# Mutating a nanobody against a RelE/StbE toxin

The target is a bacterial mRNA interferase toxin of the RelE/StbE family: MTYKLIFTEQYEKRLRKFIKKHPEVLSQYEKTIKLLEVNPHHPSLRLHKLSGKLSDLHSVSINISYRITLELIFTKKEIIPVEIGSHDEVY

The starting binder is a 121-residue nanobody: QVQLVESGGGMVQPGGSLRLSCAASGFTFSDNWMHWVRRAPGKGPEWVSTISYNGKLKSYADSVEGRFTISRDNAKNTLYLQMNSLKPEDTALYYCAKLNWDIDEPATLYWGQGTQVTVSS

Here is the predicted structure of the unmutated complex.
Amino acid sequence: MTYKLIFTEQYEKRLRKFIKKHPEVLSQYEKTIKLLEVNPHHPSLRLHKLSGKLSDLHSVSINISYRITLELIFTKKEIIPVEIGSHDEVY
Amino acid sequence: QVQLVESGGGMVQPGGSLRLSCAASGFTFSDNWMHWVRRAPGKGPEWVSTISYNGKLKSYADSVEGRFTISRDNAKNTLYLQMNSLKPEDTALYYCAKLNWDIDEPATLYWGQGTQVTVSS
Repeated sequence: MTYKLIFTEQYEKRLRKFIKKHPEVLSQYEKTIKLLEVNPHHPSLRLHKLSGKLSDLHSVSINISYRITLELIFTKKEIIPVEIGSHDEVY
Repeated sequence: QVQLVESGGGMVQPGGSLRLSCAASGFTFSDNWMHWVRRAPGKGPEWVSTISYNGKLKSYADSVEGRFTISRDNAKNTLYLQMNSLKPEDTALYYCAKLNWDIDEPATLYWGQGTQVTVSS
């Protein structure tokens, strides 16, 4: 089952900043987006729905420190990343 | 068999320019993000630049931003690094890298053999 990632211009700006600040995380990030395309429910992603003001979004883990928030559109098999960063930066 | 072959290195004077190339084979180049990493004498690897699979996202280390330009040609399976305004501190072995993907293993990078860039008077 394959999902399509749709990168918005705003997310791309956030991602460029994240990569520059954390180049050591790049291989883990790239694996995370490849796993999202193949199976967003893969256990290592720890996919979960957010609550409160972010209740339309899901979160996946890149590693223990960093995560991606995203829209997950099951009917179209689309994933739209929204934010990337540490827990405090994305929630 | 994954192969990444870097070329285009050499000796240049400060302020000079070089264009590095990386010929890729053994994997679907257009499905992979590509990276340049360098290793200066006596130092560990330093990330230089990253380009997304379609070339829309490019990111650079602060030390090279404004001077280096990453690009790719997916029809030719080739990654490039245009290096302008070279400085002695840019002297390093430059590697082309890709994600060594395995769903069950930690993410790692596969590296070519590198091409030497020496910036000296």

The site is mostly helical. Hydrophobic target residues such as L15, I19, L26 and L35 lie among charged ones, including R16, K20, E30, K31 and K34. Numbering is sequential along each chain and follows no antibody scheme.

All structures and binding effects here are computed, not measured. Each step mutates the best binder so far, called the reference.

## I103H

In CDR3, I103 rests against target L35 and H42, and its backbone hydrogen-bonds to target K31. What does histidine do here?

The predicted effect is strongly negative. H103 only grazes K31, suggesting that the polar ring cannot take over isoleucine's place against the target.

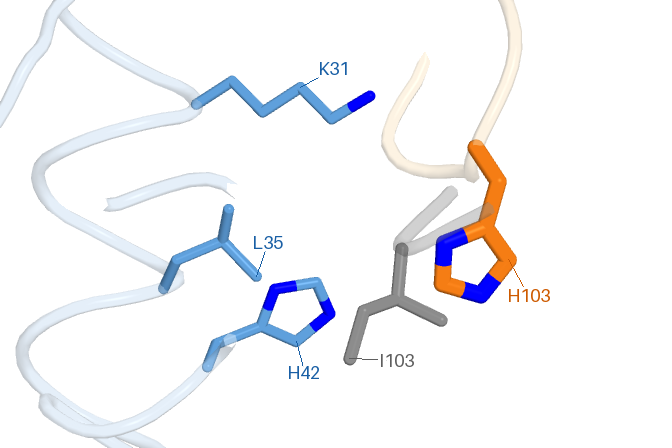
I103H beside target K31, L35 and H42, with the old side chain gray, the new one orange and target residues blue. Dashes in these pictures mark polar contacts in a single prediction; the text goes by what most predictions agree on, which may be fewer bonds.

## L99N

CDR3 residue L99 lies against target S27, E30, K31 and K34. How does asparagine compare?

It is inferior by the score. N99 hydrogen-bonds to E30 and the S27 backbone but leaves both lysines, and the new bonds probably do not repay the lost packing.

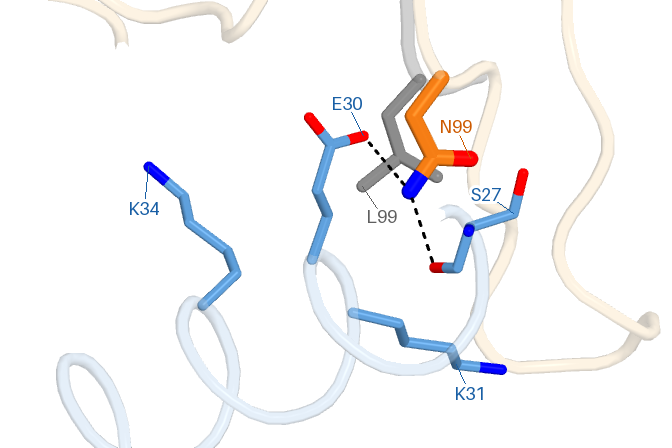
L99N with target S27, E30, K31 and K34.

## L99Y

What if the same leucine, spanning target S27 to K34, becomes tyrosine?

The predicted effect is negative. Y99 touches only target L26 and S27, and binder A107 loses its contacts. The ring may be too bulky for this space.

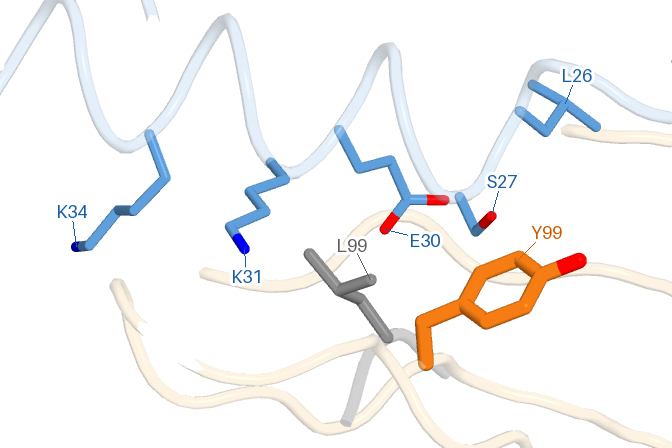
L99Y with target L26, S27, E30, K31 and K34.

## L109Y

L109, in CDR3, contacts target S27. How does tyrosine fare there?

It is far superior by the score, and this variant becomes the reference. Y109 stays against S27 and hydrogen-bonds to its backbone and to target E30. These bonds likely outweigh the loss of binder W33's backbone bond to E30.

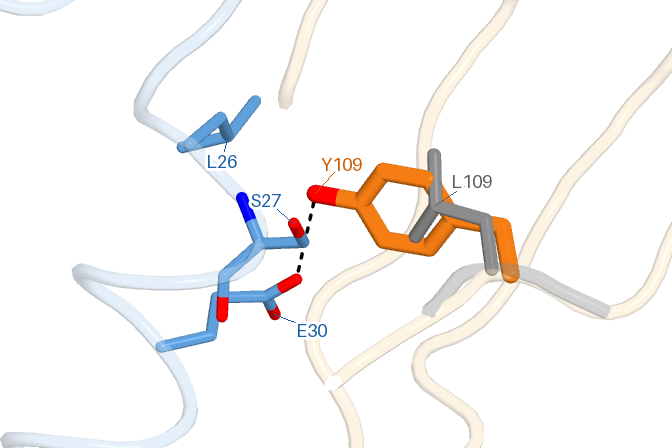
L109Y near target L26, S27 and E30.

## L57F

In CDR2, L57 sits against target E12, L15 and R16. What follows from a change to phenylalanine?

The predicted effect is positive, and the mutation is carried forward. F57 keeps those partners and adds target I19, while neighboring contacts rearrange. The larger ring plausibly covers this hydrophobic patch more fully.

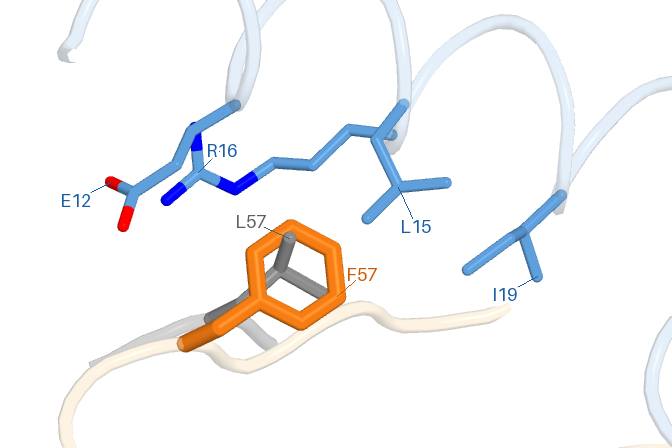
L57F with target E12, L15, R16 and I19.

## K58D and I103P

K58, in CDR2, hydrogen-bonds through its backbone to target R16. I103 does likewise with target K31 and also touches target L35 and H42. What happens when both change?

The pair is superior by the score and joins the reference. Both backbone bonds persist, P103 gives up the L35 and H42 contacts, and binder A107 reaches target Q28. Proline may stiffen CDR3, and aspartate may suit the positive charge of R16, but this step cannot separate their effects.

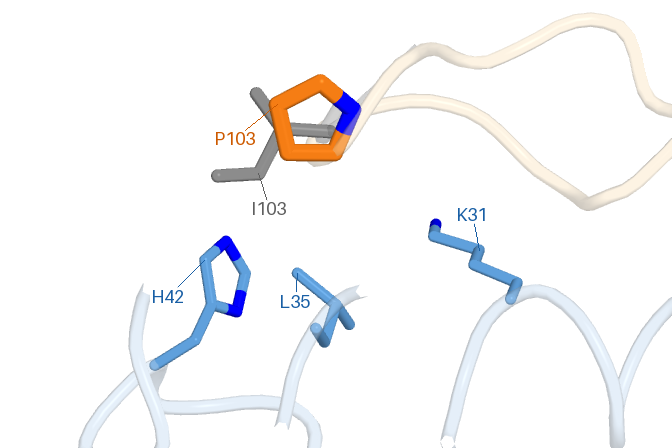
I103P near target K31, L35 and H42.

## L99N on the current reference

Binder L99 now contacts target E30 and K31. Does asparagine behave differently in this setting?

Again the predicted effect is negative. N99 bonds to the target S27 backbone but loses K31, and binder Y109 loses its bond to E30. A nonpolar side chain seems preferable in both settings.

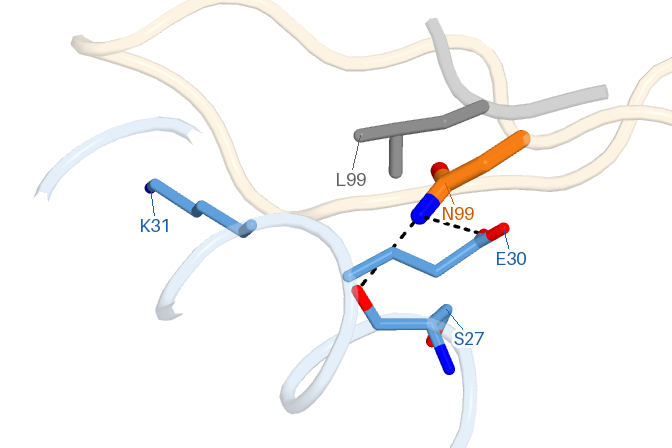
L99N with target S27, E30 and K31.

## P103S and A107L

In CDR3, the P103 backbone bonds to target K31, while A107 lies against target S27, Q28 and K31. How do serine and leucine perform together?

The double mutant is inferior by the score. L107 keeps alanine's partners, but S103 makes no lasting contact, and binder E105 loses its backbone bond to K31. A looser loop, crowding by leucine, or both could be responsible.

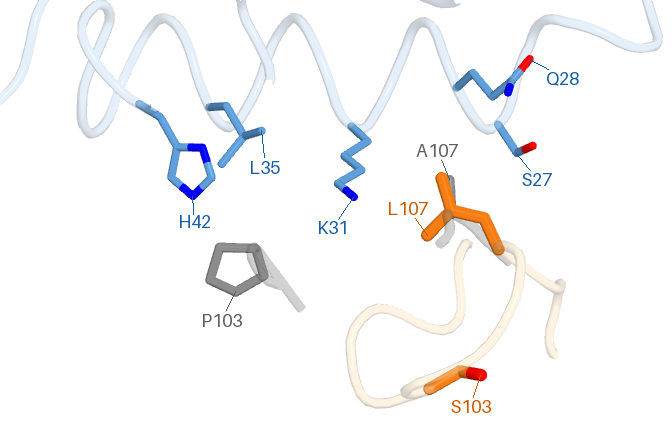
P103S and A107L with target S27, Q28, K31, L35 and H42.

## A107N

What if A107 alone changes, placing asparagine beside target S27, Q28 and K31?

This has a negative predicted effect. N107 hydrogen-bonds to the S27 backbone but no longer touches Q28 or K31. The larger polar group probably fits less snugly than a methyl.

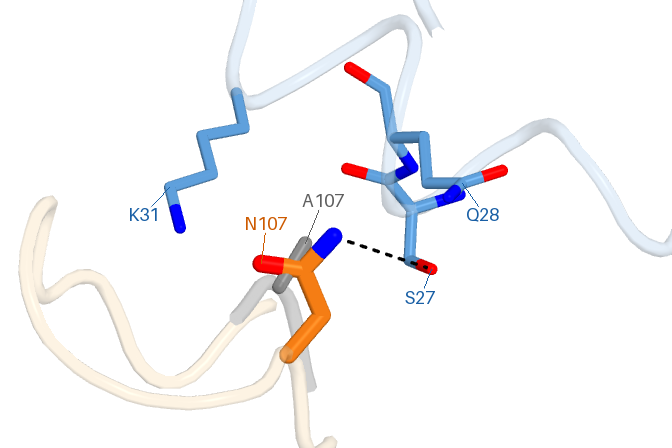
A107N near target S27, Q28 and K31.

## A107G

Glycine removes the methyl from A107, next to those same three target residues. What is the result?

The predicted effect is about neutral, and the reference keeps alanine. G107 loses the packing but forms a backbone bond to target S27, and binder Y109 gains a bond to the target L26 backbone. Gains and losses may cancel.

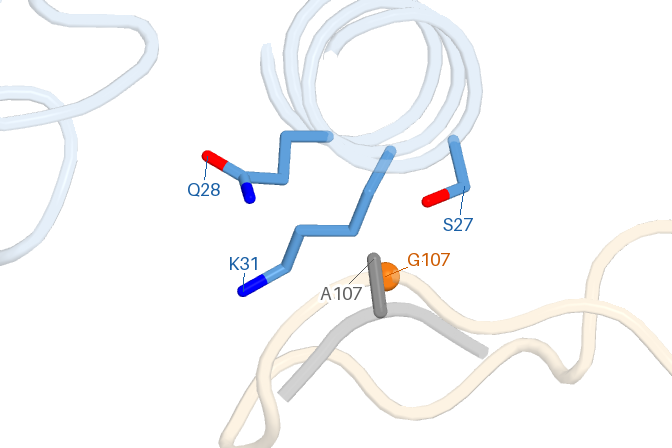
A107G near target S27, Q28 and K31.

## F57Y

Binder F57 covers target E12, L15, R16 and I19. What does adding a hydroxyl do?

Tyrosine is inferior by the score. It keeps three partners but loses I19, perhaps because the ring shifts to accommodate its polar tip.

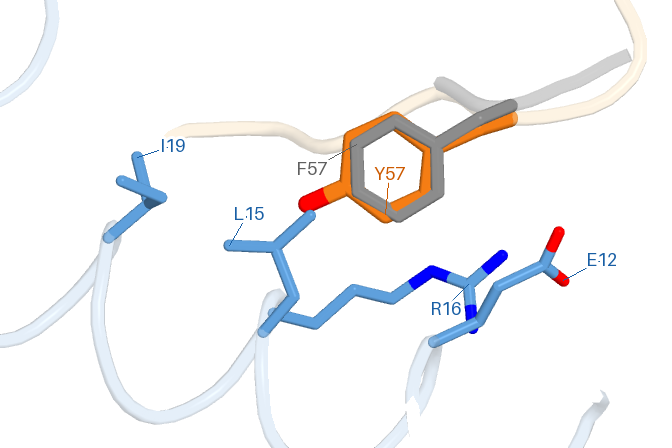
F57Y with target E12, L15, R16 and I19.

## D104P

D104, in CDR3, only brushes target K31 and H42. How does a second consecutive proline fare?

Its predicted effect is negative. P104 has no stable contact, and binder P103 loses its backbone bond to K31. Position 104 probably matters through the shape of the loop.

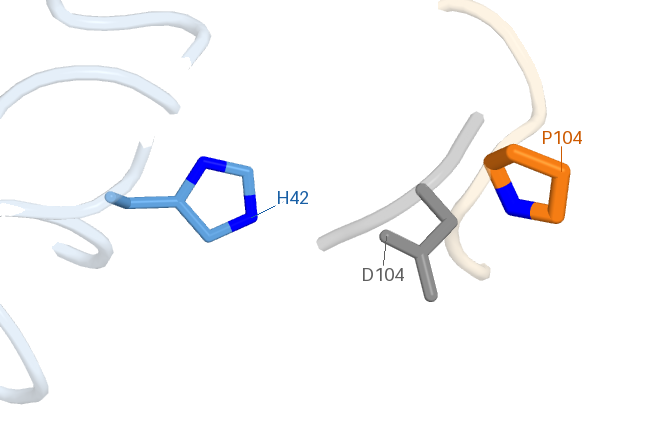
D104P near target H42.

## D58E and S59Q

In CDR2, the D58 backbone bonds to target R16, and S59 lightly touches target R16 and I19. What comes of lengthening both side chains?

The variant is far inferior by the score. E58 keeps its bond, and Q59 settles against R16 and I19, bonding to the R16 backbone. However, binder framework residue W47 loses target I19, K20 and P23, possibly displaced by glutamine.

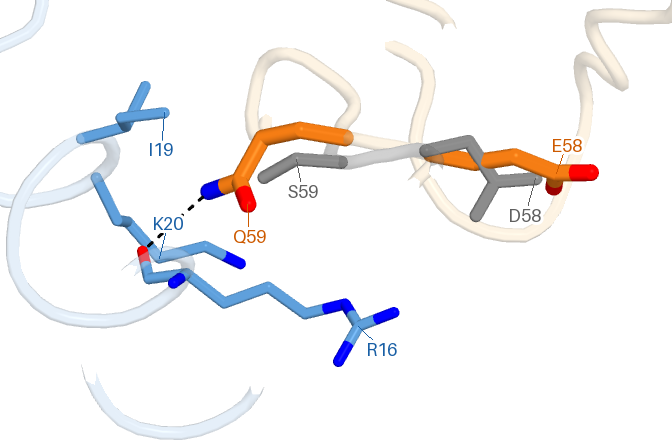
D58E and S59Q with target R16, I19 and K20.

## D58E

How does glutamate alone compare with D58, whose backbone bonds to target R16?

The two are about level by the score, so aspartate stays. The backbone bond is intact. This points to S59Q, alone or in combination with E58, as the cause of the previous drop.

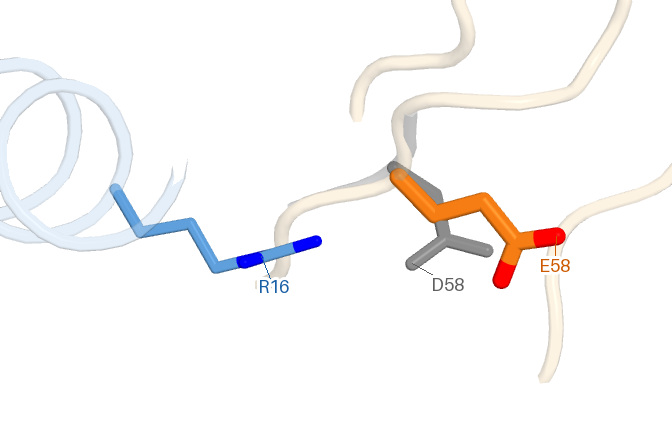
D58E beside target R16.

## D58I

What if D58, with its backbone bond to target R16, becomes an uncharged isoleucine?

The prediction is essentially unchanged, and the reference stands. The bond survives again, so a negative charge seems unnecessary here. The earlier paired gain may therefore reflect P103, the removal of lysine, or both.

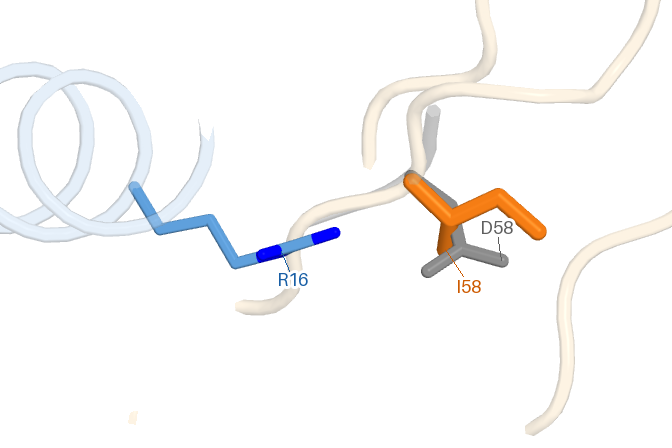
D58I beside target R16.

## H35I

In CDR1, H35 rests on target L26 and hydrogen-bonds to target E30. What does isoleucine change?

The predicted effect is negative. Binder I35 scarcely reaches either residue. Its side chain cannot form the hydrogen bond, which likely explains part of the loss.

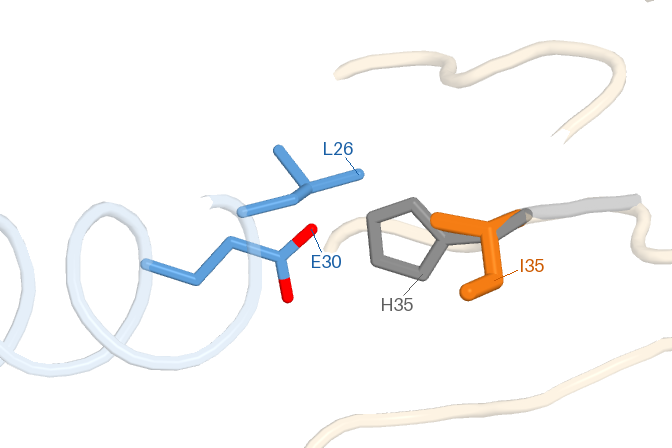
H35I with target L26 and E30.

## F57I

How does isoleucine compare with the F57 ring that lies across target E12, L15, R16 and I19?

By the score, it is inferior. I57 touches only target F7 and E12, and binder D58 loses its bond to R16. The smaller, branched side chain apparently cannot span the patch.

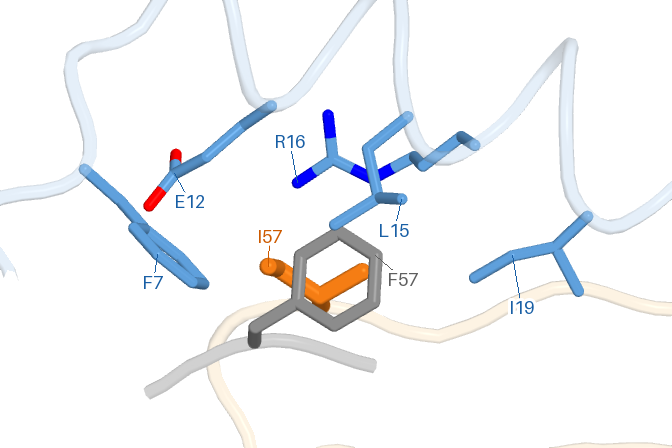
F57I with target F7, E12, L15, R16 and I19.

## The design with L57F, K58D, I103P and L109Y

The best design carries these four mutations and is far superior to the start by the score: QVQLVESGGGMVQPGGSLRLSCAASGFTFSDNWMHWVRRAPGKGPEWVSTISYNGKFDSYADSVEGRFTISRDNAKNTLYLQMNSLKPEDTALYYCAKLNWDPDEPATYYWGQGTQVTVSS

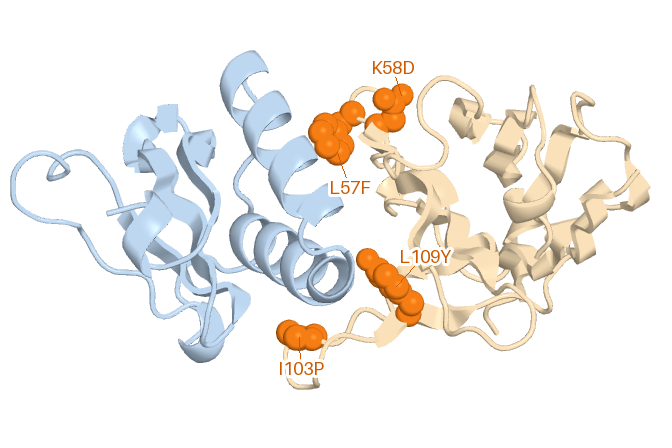
The final complex, with the target pale blue, the binder pale orange and side chains that differ from the start as orange spheres.

## What this target wants from a binder

The predictions favor aromatic coverage of the target's helices. Binder F57 spans target E12, L15, R16 and I19, where leucine, isoleucine and tyrosine all do less well. Binder W33 lies on target F7, Y29, E30 and I33, and binder W47 on target I19, K20, P23 and L26. Binder W101 covers target K34 and L35, while binder D62 and E65 form salt bridges with target K20. No step mutates those five binder residues, so their value is inferred from contacts.

Around target E30, the predictions favor hydrogen-bonding rings at binder H35 and Y109, with a nonpolar leucine at 99. Elsewhere in CDR3, they favor alanine or glycine at 107 and a loop that offers the backbones of P103 and E105 to target K31. Binder position 58 also works through its backbone and accepts aspartate, glutamate or isoleucine.

The changes to avoid, by these predictions, are isoleucine at 35, asparagine or tyrosine at 99, histidine at 103, proline at 104, asparagine at 107, the P103S and A107L pair, and probably glutamine at 59. A new hydrogen bond appears to help here only when the surrounding packing survives.